Side-chain substitutions in a minibinder against Nocardioides psychrotolerans LigD

The surface covered by the binder on DNA polymerase Ligase (LigD) from Nocardioides psychrotolerans consisted of largely nonpolar strand residues and neighbouring loops bearing prolines and charged side chains. The binder was a helical minibinder of 65 residues. All structures and changes in binding described here were computed, and none was checked by experiment.

Target sequence: MGQHGAVSVRPVFVLHEHHRPRHHFDLRLEEHGVLRSWAVPKGLPTSSQHDRLAVAVDDHDLDHATYTDEHKEIADHGWWELLDRTDKRSLIELHGTAGARRYALIDTGRDWLVHLTKEQP

Starting binder sequence: RTADERLMERIIREVAREFAAAGHDDFDDFAFEVLRRAKEAGLKKTDVMAMFRVFDEVKREHEAQ

A model of the two together, with the target as the first chain:
Amino acid sequence: MGQHGAVSVRPVFVLHEHHRPRHHFDLRLEEHGVLRSWAVPKGLPTSSQHDRLAVAVDDHDLDHATYTDEHKEIADHGWWELLDRTDKRSLIELHGTAGARRYALIDTGRDWLVHLTKEQP
Amino acid sequence: RTADERLMERIIREVAREFAAAGHDDFDDFAFEVLRRAKEAGLKKTDVMAMFRVFDEVKREHEAQ
């Protein structure tokens, strides 16, 4: 995880869980040498029928992928793969501790949505 | 604090007060409305930590009345 500014073969992801100021999650994806980040208040979707709000926030340095404290823990982690990308939609696959799950990240122009796709690996 | 940051906080508090007064406690609906108003006001940077904090703060203040 010491590479910066280059395309990583296995870019990392982390899903942080926060308990303050209010319970929420942050999804962080390594891309272009930083952790691209979204707050996902209700966490990643567990049903393809119910998308989740995601709010883009500032990028973090890569070493934040392993950061924890008394109010922040790692709910999931691993690596991710970009499967397809259009101007407003990225199809991604998160390879977490329980296996791979495929999602669409959709930029609505106002906020983002995370969609659990029906097609899964 | 910049003028944009003060406006963002003002929007957050206004929407939080409206939600508390209406008994509407869904954070995602609150956040959607904040983001909608922020976009209309030309603000590009959000303050999601303030949204988390203020939503619960204002709700507690309303319930104490």

In the starting model, binder helix 3 placed F52 against target P21, R22, H24, A39 and P41, and V48 against target A39, V55 and V57. Helix 2 ran from target P41 and K42 to the loop carrying target R110 and D111. Binder D26 and D56 formed salt bridges with target K42 and R22, respectively. Every substitution was made in the binder, and each trial was built on and compared with the best design so far.

Trial 1 tested D28→E + K45→D + F52→H, and the predicted verdict was a large loss. Binder D28 had rested against target K42 and L53, K45 had grazed target D58, and F52 had occupied the patch around target H24. The variant could not be placed reliably. A smaller, polar ring at position 52 or an acid near target D58 may have been responsible, but the effects were not separated.

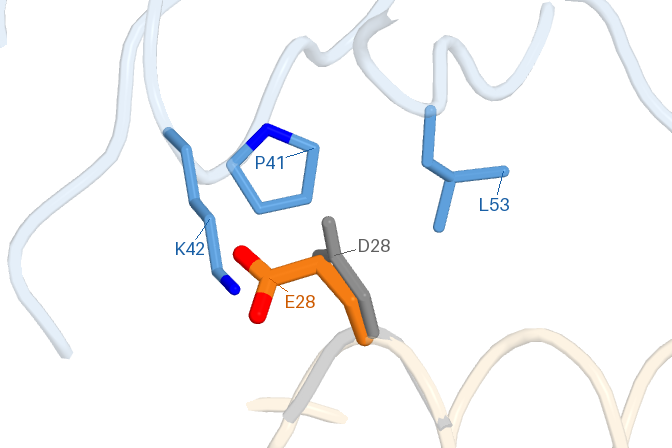
D28→E overlaid on the earlier pose, with the old side chain gray, the new one orange and target P41, K42 and L53 blue. Here and below, any dashes link polar atoms that lie close in one sampled model; the text goes by what most predictions agree on, which may be fewer bonds.

In trial 2, F32→L was evaluated for its effect on binding, and the prediction was favorable. On helix 2, the phenylalanine had lain against target D111, whereas the leucine met target L53. Exchanging a charged neighbour for an aliphatic one plausibly gave this nonpolar side chain a better match. The substitution was carried forward.

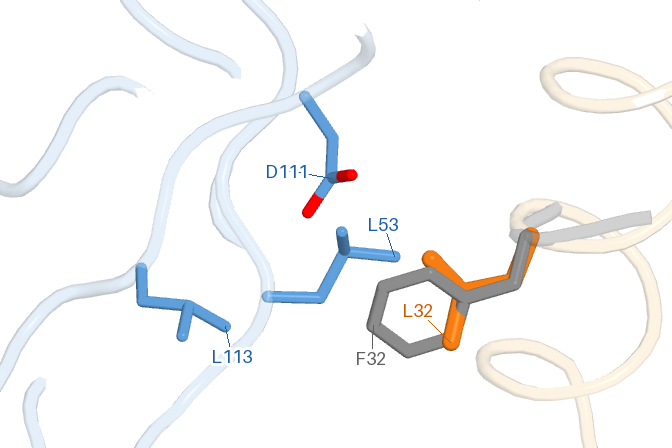
F32→L beside target L53, D111 and L113.

In the D56→L variant of trial 3, predicted recognition of the target was much poorer. The aspartate on helix 3 had both lain against target R22 and paired with its charge. Leucine cannot form that salt bridge, which may explain why no dependable bound arrangement emerged.

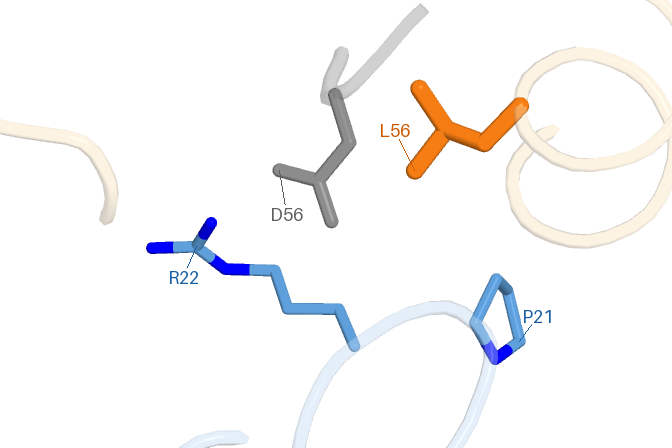
D56→L overlaid on the earlier pose, near target P21 and R22.

Trial 4 assessed D26→W and returned a large computed loss. The aspartate, in the loop before helix 2, had formed an ion pair with target K42. Tryptophan removed the charge and added considerable bulk, either of which could have mattered, and the variant's position on the target was uncertain.

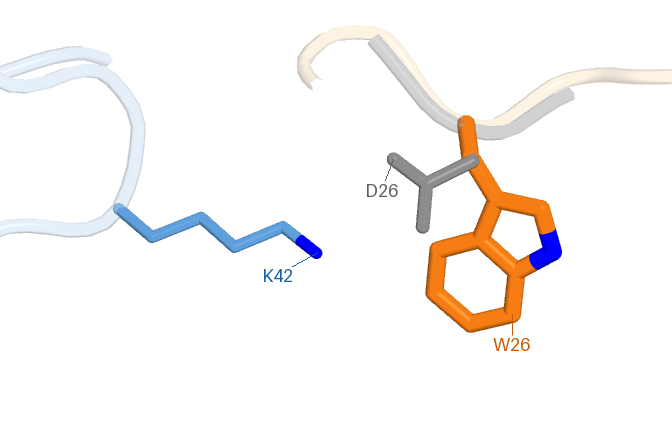
D26→W overlaid on the earlier pose, near target K42.

For trial 5, F27→L + L35→M + K45→P was evaluated, and the computed call was strongly unfavorable. In the best design so far, binder F27 touched target R22 and P41, L35 touched target R110, and the loop residue K45 formed a salt bridge with target D58. The new contacts could not be established. Proline would remove that bridge and constrain the loop, and leucine offers less surface than phenylalanine, but no single cause was isolated.

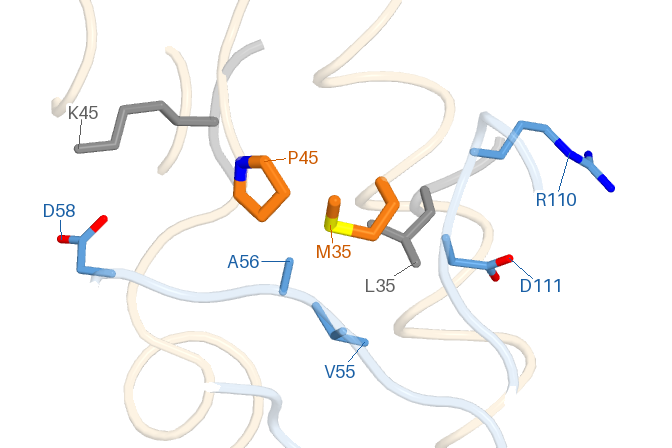
L35→M and K45→P with target V55, D58, R110 and D111.

In the L32→R + L35→M + K39→A variant of trial 6, predicted recognition was much better. All three positions lay on helix 2. Binder R32 kept the contact with target L53, presumably through the aliphatic part of its side chain. Position 35 shifted from target R110 to target V55 and D111, while position 39 still touched target R110.

The flexible methionine may have reached the nonpolar strand more easily, and removing the lysine may have eased repulsion from target R110. The gain could be credited only to the set, and all three substitutions were carried forward.

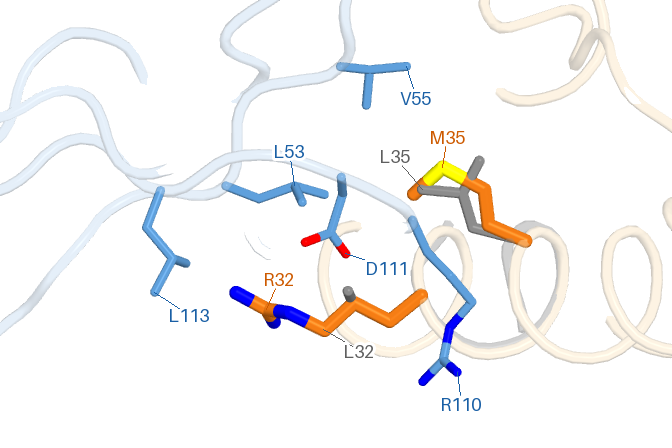
L32→R and L35→M among target L53, V55, R110, D111 and L113.

Trial 7 applied D26→W to the updated design, and the verdict was a large predicted loss. Binder D26 had still been paired with target K42, and the tryptophan variant again had no well-defined placement. The changes on helix 2 evidently had not made this loop aspartate dispensable.

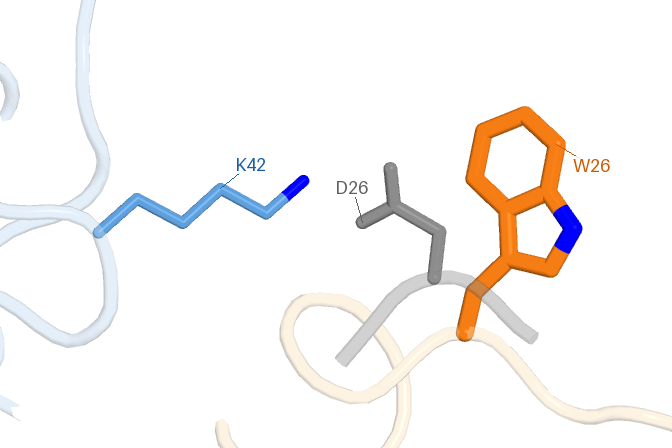
D26→W beside target K42.

In trial 8, D28→K was examined for its effect on binding, and the prediction was strongly unfavorable. The aspartate, early in helix 2, had sat against target K42 and L53. No trustworthy complex was obtained, but a lysine there would be expected to repel target K42.

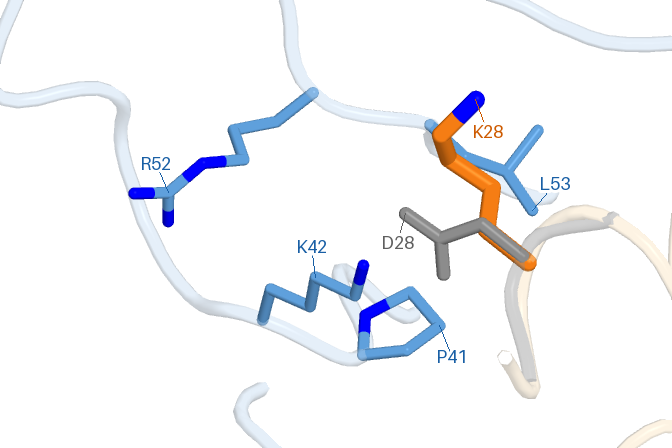
D28→K overlaid on the earlier pose, near target P41, K42, R52 and L53.

In the D26→N + D28→N + R36→K variant of trial 9, modelled recognition was far poorer. Both aspartates had contacted target K42, and binder R36 had lain against target R110. The variant's binding mode was unresolved. Because asparagine keeps roughly the shape of aspartate, the result suggested a need for negative charge near target K42, although the change at position 36 may have contributed.

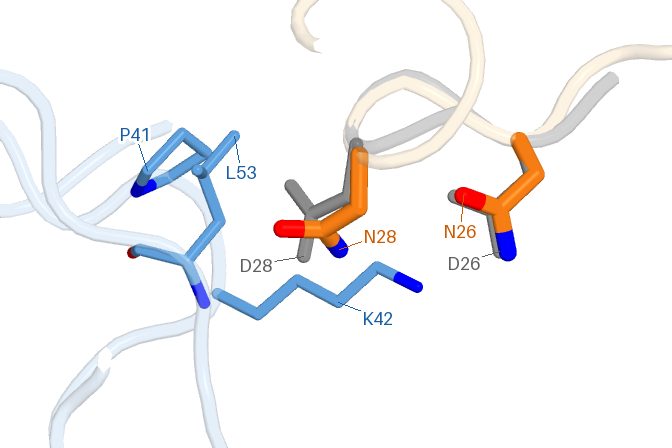
D26→N and D28→N overlaid on the earlier pose, near target P41, K42 and L53.

Trial 10 tested M35→A + V48→T + F55→Y, with a large loss as the computed verdict. Alanine at position 35 gave up target V55 and D111 and only brushed target R110. On helix 3, T48 kept the valine's contacts with target A39 and V55 and added target V57, while Y55 stayed against target R22 as the phenylalanine had. The lost methionine packing and a hydroxyl introduced against nonpolar residues were both plausible costs.

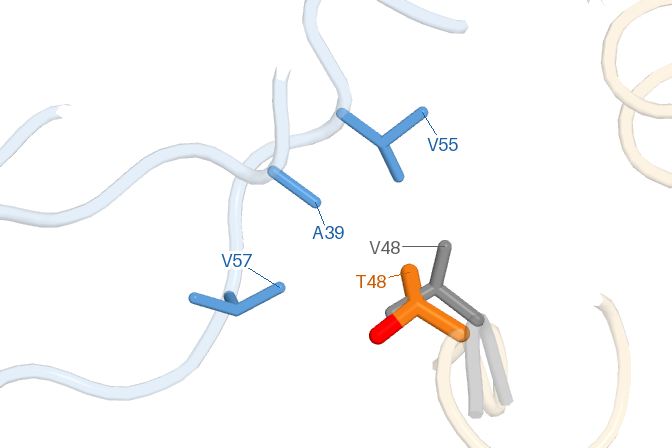
V48→T beside target A39, V55 and V57.

For trial 11, R32→Y + M35→L + F52→Y was evaluated, and the predicted effect was strongly unfavorable. Binder R32 and M35 had covered target L53, V55 and D111, and F52 had lain among target P21, R22, H24, A39 and P41. The variant gave no credible docked structure. The site around position 52 may have lacked room for a hydroxyl, but the helix 2 substitutions could equally have been responsible.

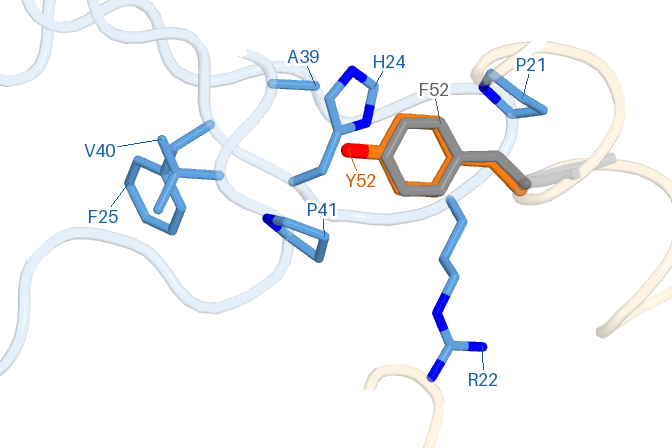
F52→Y among target P21, R22, H24, A39 and P41.

In the R36→H + M49→F + D56→S variant of trial 12, computed recognition was much poorer. Binder H36 formed a hydrogen bond with target R110, where the arginine had packed, and F49 kept the methionine's contact with target P21. S56 lost the salt bridge to target R22 and only skimmed target P21 and R22. That loss was the likeliest explanation, given trial 3, though it was not isolated here.

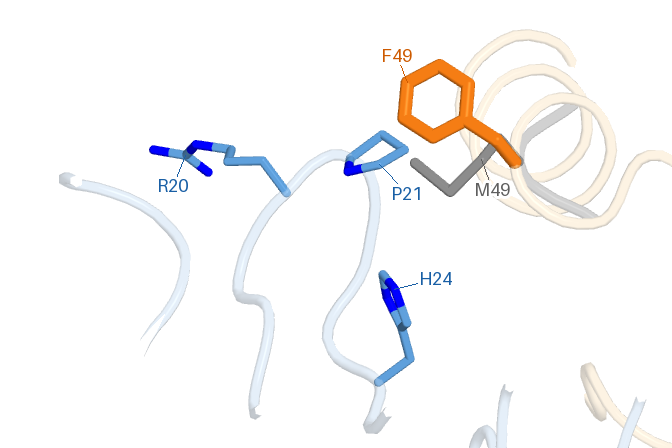
M49→F beside target R20, P21 and H24.

Trial 13 assessed F52→R, and the verdict was a large predicted loss. The phenyl ring had fitted among target P21, R22, H24, A39 and P41, and without it the binder could not be positioned with any certainty. Arginine probably matched the nonpolar part of this site poorly while bringing a like charge toward target R22.

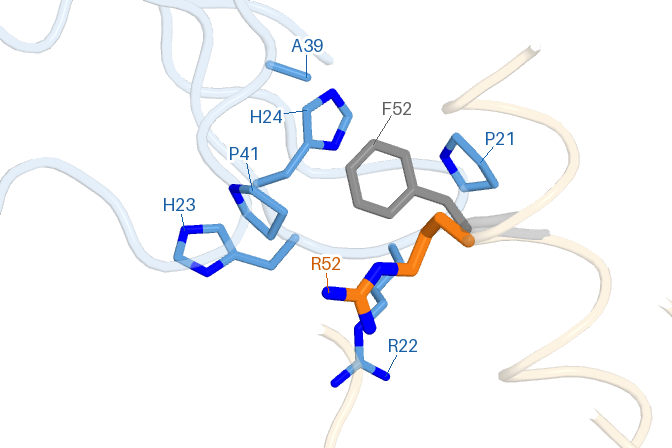
F52→R overlaid on the earlier pose, among target P21, R22, H24, A39 and P41.

In trial 14, F27→Y was evaluated, and the computed call was strongly unfavorable. At the start of helix 2, the phenylalanine had rested on target R22 and P41; the tyrosine's contacts could not be determined. Since the two residues differ only by a hydroxyl, the site may have had neither space nor a polar partner for that group.

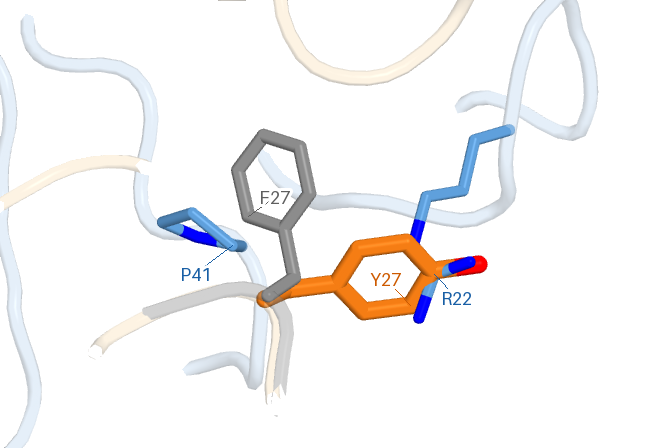
F27→Y overlaid on the earlier pose, near target R22 and P41.

In the D26→S + R32→G + K59→L variant of trial 15, predicted recognition was far poorer. Binder K59, on helix 3, had been close to the like charge of target R22, so leucine might have relieved some repulsion. However, serine could not keep the salt bridge to target K42, and glycine removed the side chain that met target L53. No reliable complex resulted, and the separate effect of K59→L remained unknown.

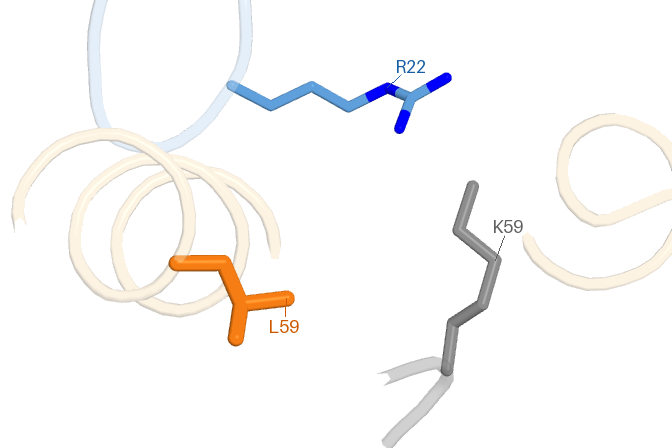
K59→L overlaid on the earlier pose, near target R22.

Trial 16 tested D28→M and gave a large computed loss. Of the aspartate's neighbours, target L53 might have suited methionine, but target K42 would have lost a nearby acid. The variant had no convincing placement. Together with trial 8, this suggested that the position called for a short, negatively charged side chain.

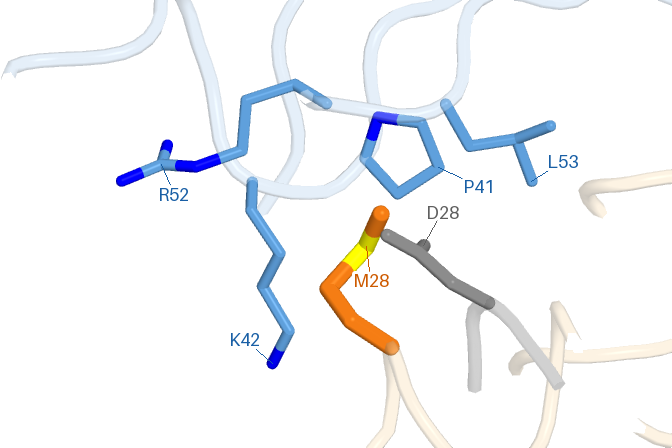
D28→M beside target P41, K42, R52 and L53.

In trial 17, R53→K was evaluated for its effect on binding, and the prediction was essentially neutral. Both side chains reached from helix 3 to target P21, a contact that apparently did not require the guanidinium group. The substitution was not carried forward.

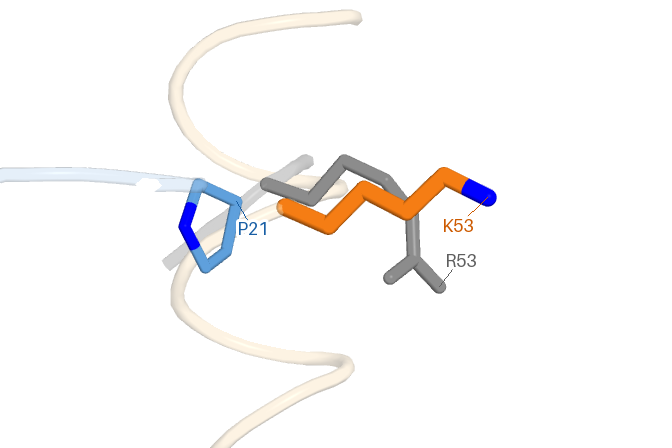
R53→K beside target P21.

In the D26→N + A31→P + R32→G variant of trial 18, modelled recognition was much poorer. Binder D26 had paired with target K42, while A31 had lightly touched target L53 and R32 had lain against it. The new interface could not be defined. Besides the loss of the salt bridge, adjacent proline and glycine residues may have destabilized helix 2.

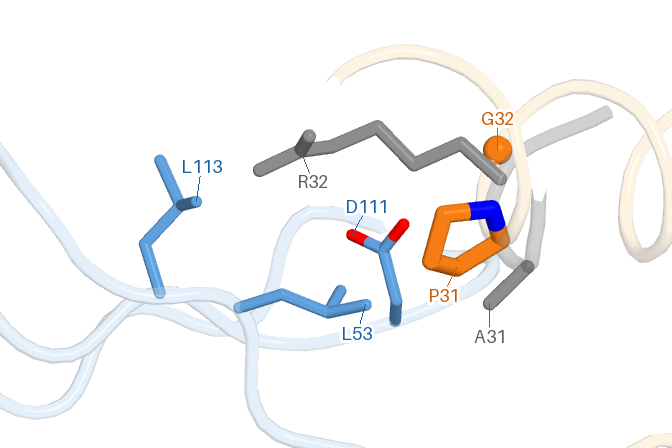
A31→P and R32→G overlaid on the earlier pose, near target L53, D111 and L113.

The best design overall came from trial 6 and differed from the start by F32→R + L35→M + K39→A. It was predicted to bind far better than the starting design, and its interface was modelled with confidence.

Final binder sequence: RTADERLMERIIREVAREFAAAGHDDFDDFAREVMRRAAEAGLKKTDVMAMFRVFDEVKREHEAQ

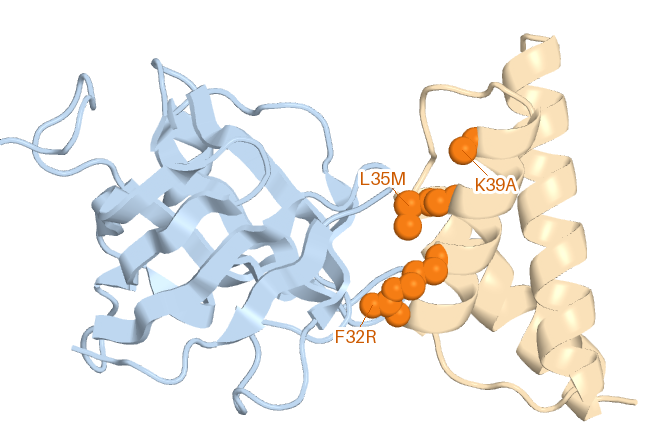
The final complex, with the target pale blue, the binder pale orange and the side chains that differ from the start as orange spheres.

Overall, the predictions favored a nonpolar core flanked by acids facing the target's basic loops. Phenylalanines at binder positions 27 and 52 covered the region around target R22 and P41, and binder V48 covered target A39 and V55. Aspartates were preferred at binder positions 26 and 28, beside target K42, and at position 56, beside target R22. Binder K45 paired with target D58, although it was never varied alone. On helix 2, the predictions favored a side chain at position 32 able to reach target L53, and the best combination joined arginine there with methionine at 35 and alanine at 39. Binder position 53 accepted either arginine or lysine.

The predictions argued against replacing those three aspartates with nonpolar residues, placing a positive charge at binder position 28 or 52, or adding a hydroxyl to binder F27. On the weaker evidence of combined substitutions, they also disfavored shortening binder M35, making position 48 polar, and introducing proline or glycine into helix 2.